Side-chain swaps in a minibinder against PatD

The target was the heterocyst frequency control protein PatD from Spirulina subsalsa.

Target sequence: MSSSPYRDGSEQFLKALITLKESIELTDPDFKQVHLHYHQLQTIVQENLSLEKLEAENLAIAPRQQSLLTEIHRTLRLLQTDVLFLQASRQKATFSQRLVLCRQRIDQLQQFCQQFLNSSP

Starting binder: DELRQMADFLRDLIEQAEENLADVKASASDGDEEDEEVIEMLEDFIRVSRKTRRAYIRAIRAQ

Predicted structure:
Amino acid sequence: MSSSPYRDGSEQFLKALITLKESIELTDPDFKQVHLHYHQLQTIVQENLSLEKLEAENLAIAPRQQSLLTEIHRTLRLLQTDVLFLQASRQKATFSQRLVLCRQRIDQLQQFCQQFLNSSP
Amino acid sequence: DELRQMADFLRDLIEQAEENLADVKASASDGDEEDEEVIEMLEDFIRVSRKTRRAYIRAIRAQ
């Protein structure tokens, strides 16, 4: 009664977001590791936070929770391209601008996931 | 109409990725391994995203 059925997956996702955020904020990020951390996020979402998986297991979710899952999936796809753009940056000013965008995406994902957790009955 | 919304999102995502790819290609150095790696990853991302969108369009048409 006191925990949502998605708690463990959401907490794993939040922890993985922190790991990714720390990896891109290093002075000289190792993008091989950044991509590994991104792929960990994809795996967590696919296995625990996808509408298809939840419907297949007959788990009822509220309309707001469905909307938040959709936003998580969309924002995660945007983050993938933003990380690649960050990796391609040649100038300090361009790198800094693209890093801000990546941080904003990660912060959005943290916010959506926290709201998803807080939407339980 | 969630299928249509996802197809529209994927169209916009692909367009953004194509613009990013063009920018990377315009500034890429000959033989730079990092640039070649990013170009390959963006091209693969676009290819997979187009394949995914095509599946959504087929699902819409099958309704």

Every structure and effect here was computed by comparing predicted interfaces, and none was measured.

The first mutant combined Leu13 to Phe with Val38 to Thr. Leu13, in the binder's first helix, rested against the target's Arg77 and Leu78, and Val38, in the second, against its Gln87 and Ala88. The pair was predicted to be strongly unfavorable for binding. No reliable placement emerged, and either swap could have been responsible.

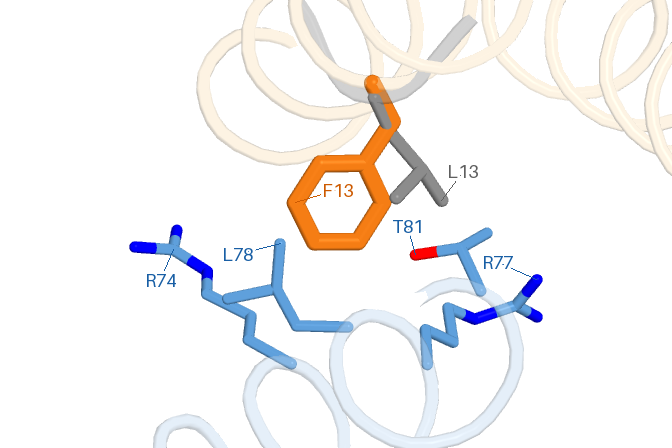
Leu13 to Phe, overlaid on the earlier pose near target Arg74, Arg77, Leu78 and Thr81, with the old side chain gray, the new one orange and the target's residues blue. These views use one predicted model apiece and draw its polar contacts as dashes; the text goes by what most predictions agree on, which may be fewer bonds.

The second mutant paired Leu13 to Phe with Met6 to Glu, where the methionine had only grazed the target's Arg74. Versus the current lead, still the starting design, it was predicted to bind worse. Its position on the target was again uncertain.

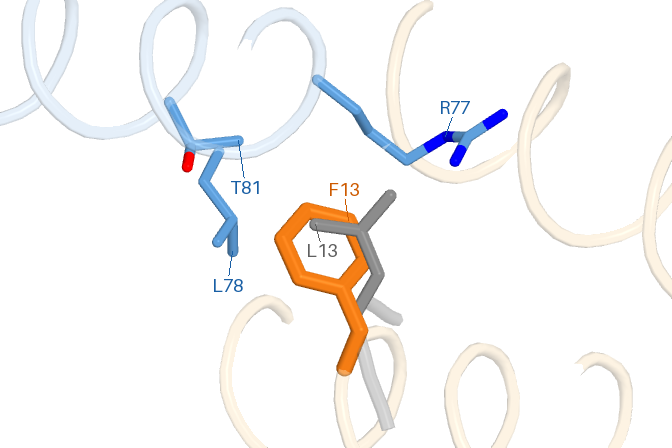
Leu13 to Phe beside target Arg77, Leu78 and Thr81.

Then Leu13 to Phe came alone, replacing the leucine that lay on the target's Arg77 and Leu78. The modelled interaction was undermined, with no dependable pose. This swap was therefore enough to do harm, perhaps because a rigid ring could not fit where leucine did.

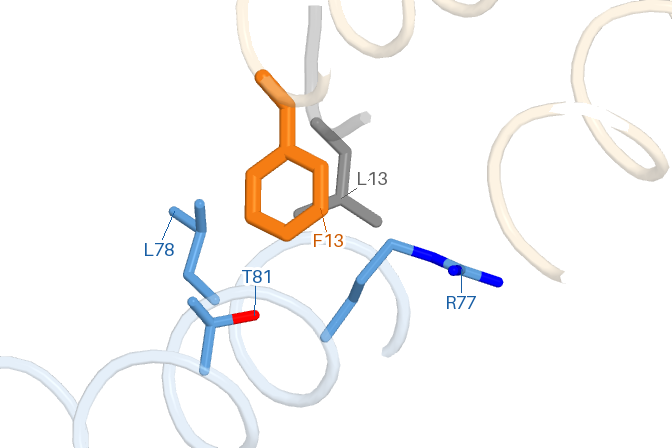
Leu13 to Phe, with target Arg77, Leu78 and Thr81.

Gln16 to Glu put a charge on a first-helix residue that brushed the target's Leu78 and Asp82. It was expected to make the binder hold the target no differently. The glutamate lightly touched target Phe85, while binder Leu13 and Ser29 each lost a contact, apparently at little cost.

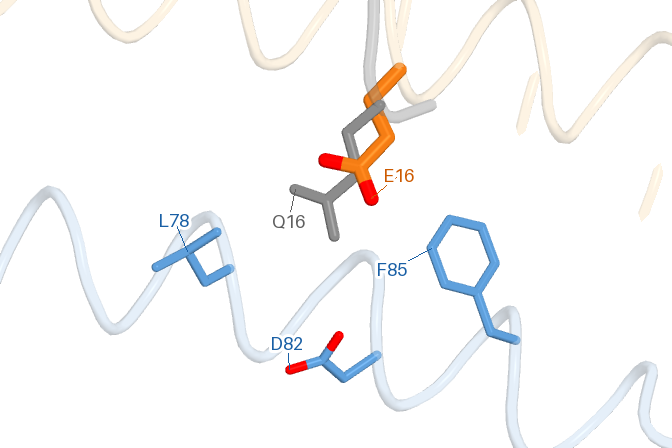
Gln16 to Glu near target Leu78, Asp82 and Phe85.

Next came Glu2 to Arg with Ser27 to Val, at opposite ends of the first helix. Glu2 skimmed the target's Gln66, and Ser27 made a backbone hydrogen bond to its Arg90. The computed binding call was a loss. Without a trustworthy pose, the two effects could not be separated.

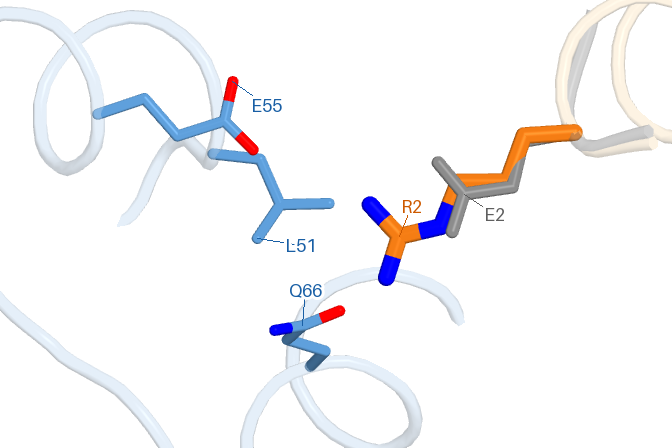
Glu2 to Arg, overlaid on the earlier pose near target Leu51, Glu55 and Gln66.

Leu13 to Arg was tried with Phe45 to Met. The leucine met the target's Arg77 and Leu78, and the second-helix phenylalanine lay against its Gln80 and Thr81. Together they were predicted to be highly unfavorable, and the binder found no convincing position. A positive charge beside target Arg77 and the loss of a broad aromatic surface were both plausible causes.

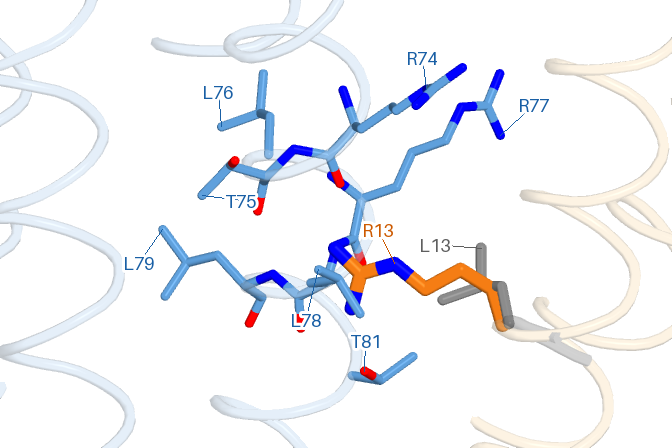
Leu13 to Arg, overlaid on the earlier pose by target Arg74, Thr75, Leu76, Arg77, Leu78, Leu79 and Thr81.

Asp32 to Asn removed a charge from the binder's loop, just within reach of the target's Arg90. Versus the current lead, it was predicted to bind about equally well. The asparagine had no lasting partner, and binder Ser29 lost its hydrogen bond to Arg90, suggesting that these loop contacts mattered little.

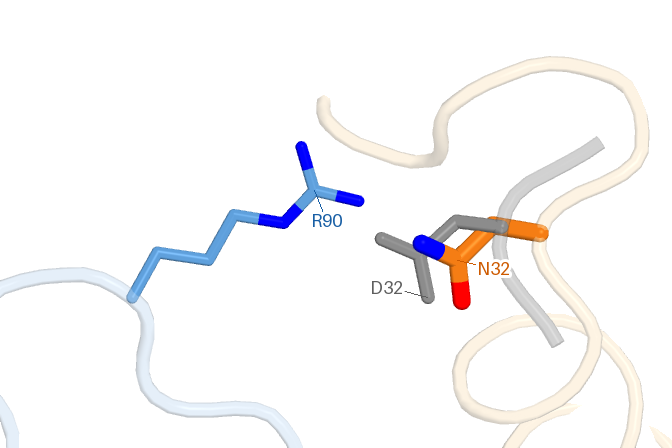
Asp32 to Asn near target Arg90.

Gln5 to Gly was combined with Val38 to Thr. The glutamine had glanced off the target's Arg74, and the valine sat against its Gln87 and Ala88. The modelled interaction was weakened. Gly5 made no stable contact, while Thr38 stayed on Ala88 and gained a hydrogen bond to Gln87. Glycine may have loosened the helix, or threonine's hydroxyl may have suited the site less than valine's methyl. The latter would fit the first mutant faring worse than Leu13 to Phe alone.

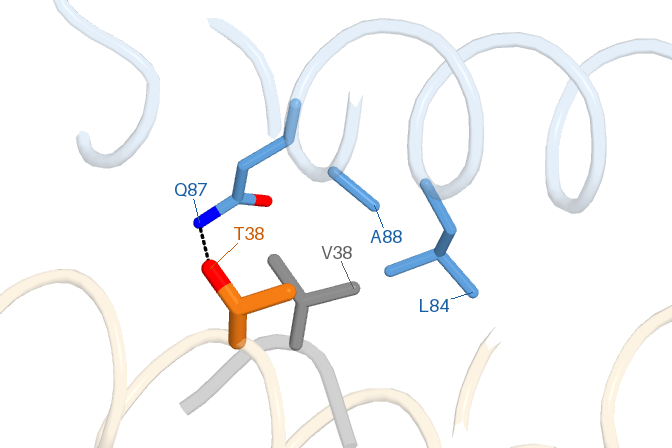
Val38 to Thr among target Leu84, Gln87 and Ala88.

Ser29 to Asp replaced the loop serine that hydrogen-bonded to the target's Arg90. It left the binder's expected grip essentially unchanged. The aspartate formed no persistent contact despite its complementary charge, another sign that this hydrogen bond was dispensable.

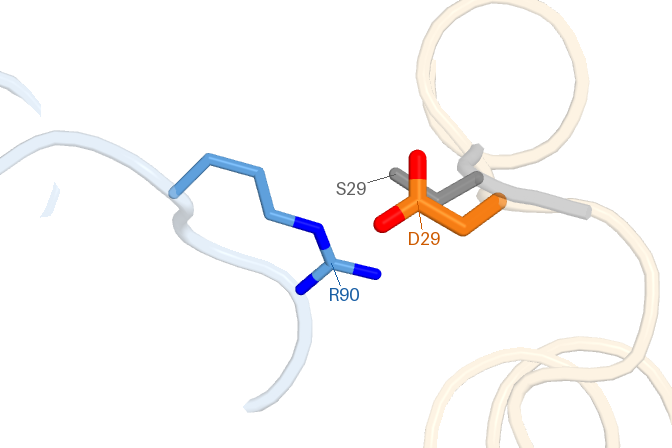
Ser29 to Asp near target Arg90.

Leu10 to Ala shortened a first-helix side chain that leaned on the target's Arg77. The predicted call was a loss, with no well-defined pose. Alanine probably offered too little surface, either to the arginine's hydrocarbon stem or to the binder's own core.

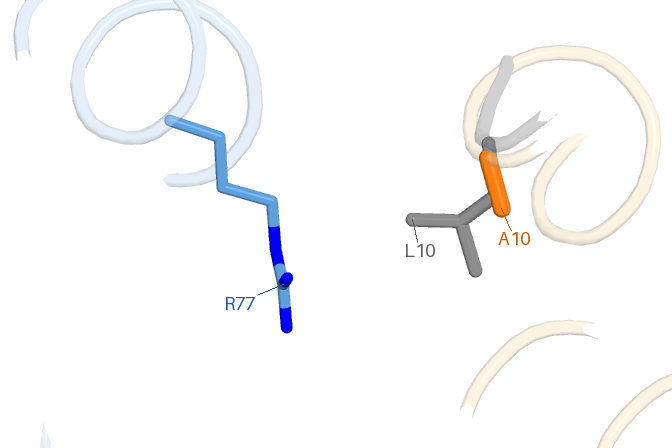
Leu10 to Ala, overlaid on the earlier pose beside target Arg77.

Met6 to Glu returned, now with Asn20 to Leu. Met6 had grazed the target's Arg74, and Asn20, further along the first helix, lay against its Phe85. The pair was predicted to be favorable for binding and became the current lead. Glu6 packed against Arg74 and formed a salt bridge with it, while Leu20 covered target Leu84 and Phe85. Binder Leu13 also reached target Thr81. Charge pairing and better hydrophobic cover both made chemical sense, but neither swap was tested alone.

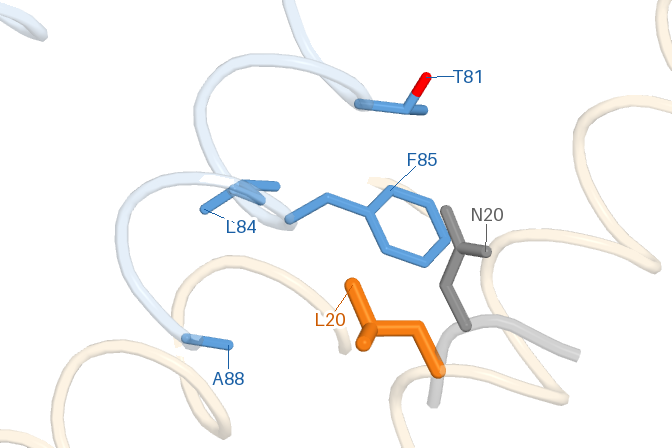
Asn20 to Leu among target Thr81, Leu84, Phe85 and Ala88.

Leu13 to Phe was repeated in this background, where the leucine touched the target's Arg77, Leu78 and Thr81. Versus the current lead, it was predicted to bind far worse. Once more no reliable pose appeared, consistent with a site too snug for the ring.

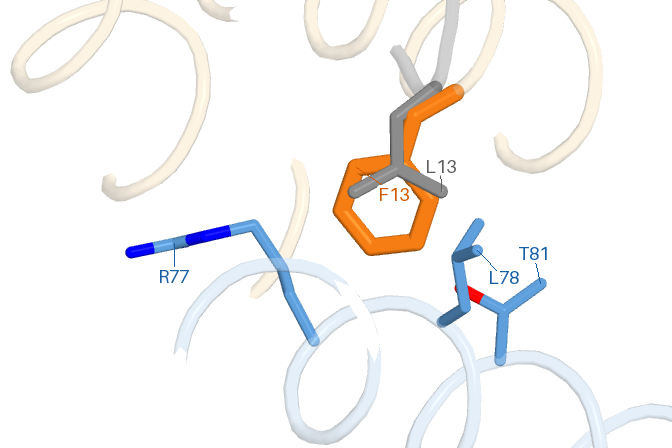
Leu13 to Phe next to target Arg77, Leu78 and Thr81.

Val24 to Asp changed a residue late in the first helix, now only lightly touching the target's Ala88 and Arg90. The modelled interaction was severely undermined. Asp24 did form a salt bridge with Arg90, but binder Ser27 lost its hydrogen bond to that arginine. The contacts hardly explained so large a drop. Partly burying a charge, with a residue poorly suited to helices, may have outweighed the bridge.

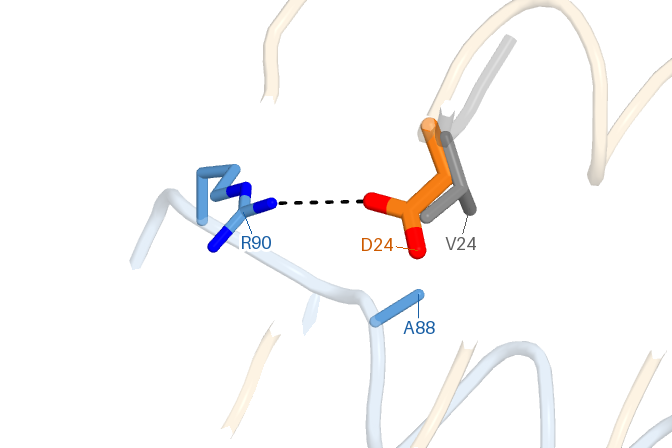
Val24 to Asp beside target Ala88 and Arg90.

Phe9 to Asn replaced a first-helix ring spread across the target's Arg74, Arg77 and Leu78. It was expected to make the binder hold the target much less well. No credible placement remained, probably because a small polar amide could not supply the hydrophobic surface this position needed.

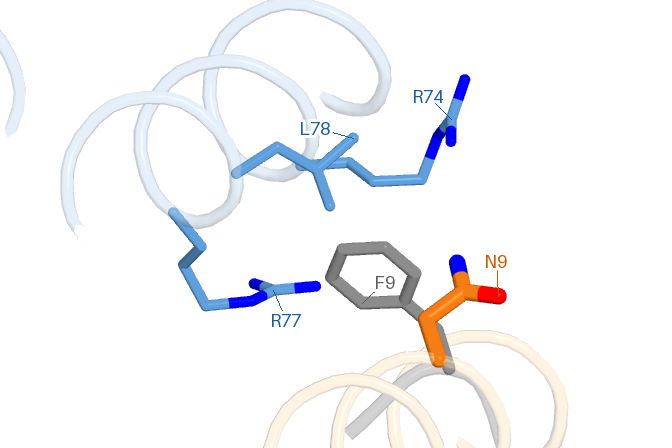
Phe9 to Asn near target Arg74, Arg77 and Leu78.

Glu2 to Arg was then tried alone, at a position with no consistent target contact in the current lead. The computed call was a large gain, and the swap was carried forward. Arg2 hydrogen-bonded to the target's Thr70, although binder Glu6, Leu13 and Leu20 each gave up a packing contact. The longer side chain may have anchored the helix tip, but one bond hardly accounted for the gain. The earlier loss with this swap may have reflected Ser27 to Val or the different background.

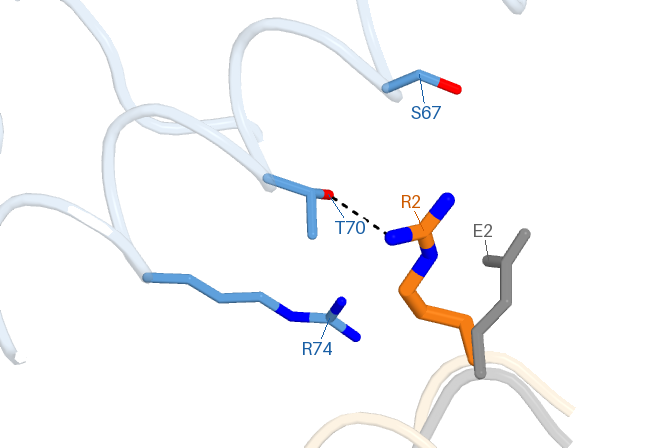
Glu2 to Arg near target Ser67, Thr70 and Arg74.

Phe9 to Leu again replaced the ring lying on the target's Arg74, Arg77 and Leu78. It was predicted to be favorable and joined the current lead. The binder shifted, leaving Leu9 only brushing Arg74 and Leu78. Binder Leu10 and Leu13 left target Arg77, and Leu13 moved from Leu78 to Thr81. Binder Gln16 now packed against target Phe85 and hydrogen-bonded to Arg98. Unlike asparagine, leucine kept the position hydrophobic, and its smaller size may have let the helix reseat.

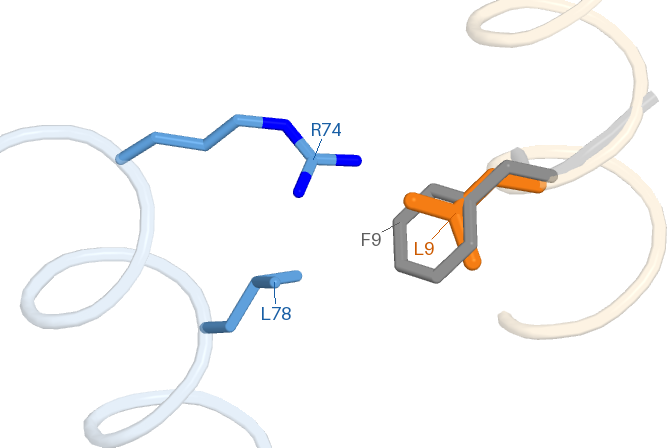
Phe9 to Leu near target Arg74 and Leu78, with the previous binder overlaid on the new pose.

Ala17 to Gly came with Met41 to Arg. The first-helix alanine sat against the target's Phe85, and the second-helix methionine against its Leu84. Versus the current lead, this mutant was predicted to bind about as well, and it was not kept. Gly17 scarcely reached Phe85, while Arg41 held Leu84 and added target His35. Arginine's long stem may have stood in for methionine, or opposing effects may have cancelled.

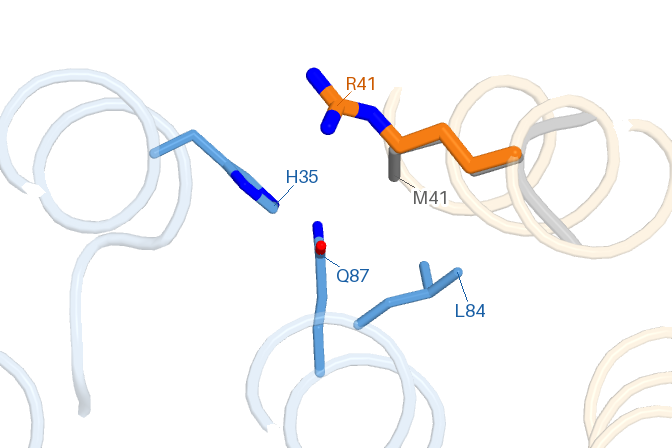
Met41 to Arg among target His35, Leu84 and Gln87.

The best design thus carried Glu2 to Arg, Met6 to Glu, Phe9 to Leu and Asn20 to Leu. It had a confidently modelled interface and was predicted to bind far better than the starting design.

Final binder: DRLRQEADLLRDLIEQAEELLADVKASASDGDEEDEEVIEMLEDFIRVSRKTRRAYIRAIRAQ

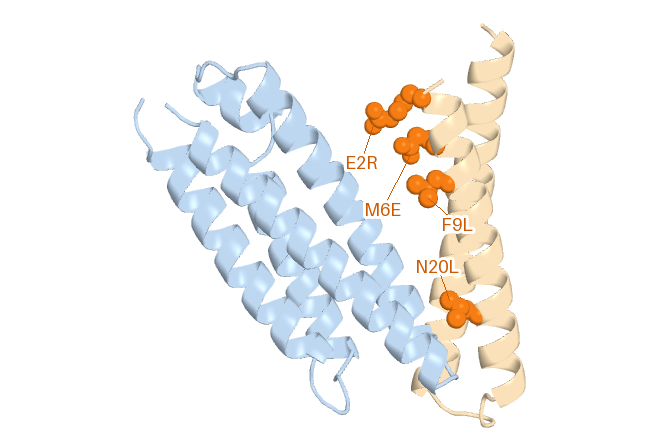
The final complex, with the target pale blue, the binder pale orange and the changed side chains as orange spheres.

The predictions favored a mostly hydrophobic face over the target's Thr81, Leu84, Phe85 and Ala88. Binder Leu13, Ala17, Leu20 and Val24 supplied it from one helix, and Val38, Met41, Leu42 and Phe45 from the other. Around it, binder Glu6 and Asp35 paired with target Arg74 and Arg90, and Gln16 bonded to Arg98. Arginine was preferred to glutamate at binder position 2, though in the final pose it sat near the like-charged target Arg74, leaving its role unclear.

At binder position 9, the predictions favored a medium hydrophobic side chain, and at 10 and 13, keeping leucine. They argued against asparagine at 9, alanine at 10, phenylalanine at 13 and aspartate at 24, while the loop tolerated swaps at 29 and 32. A new salt bridge or hydrogen bond was not by itself enough to improve predicted binding.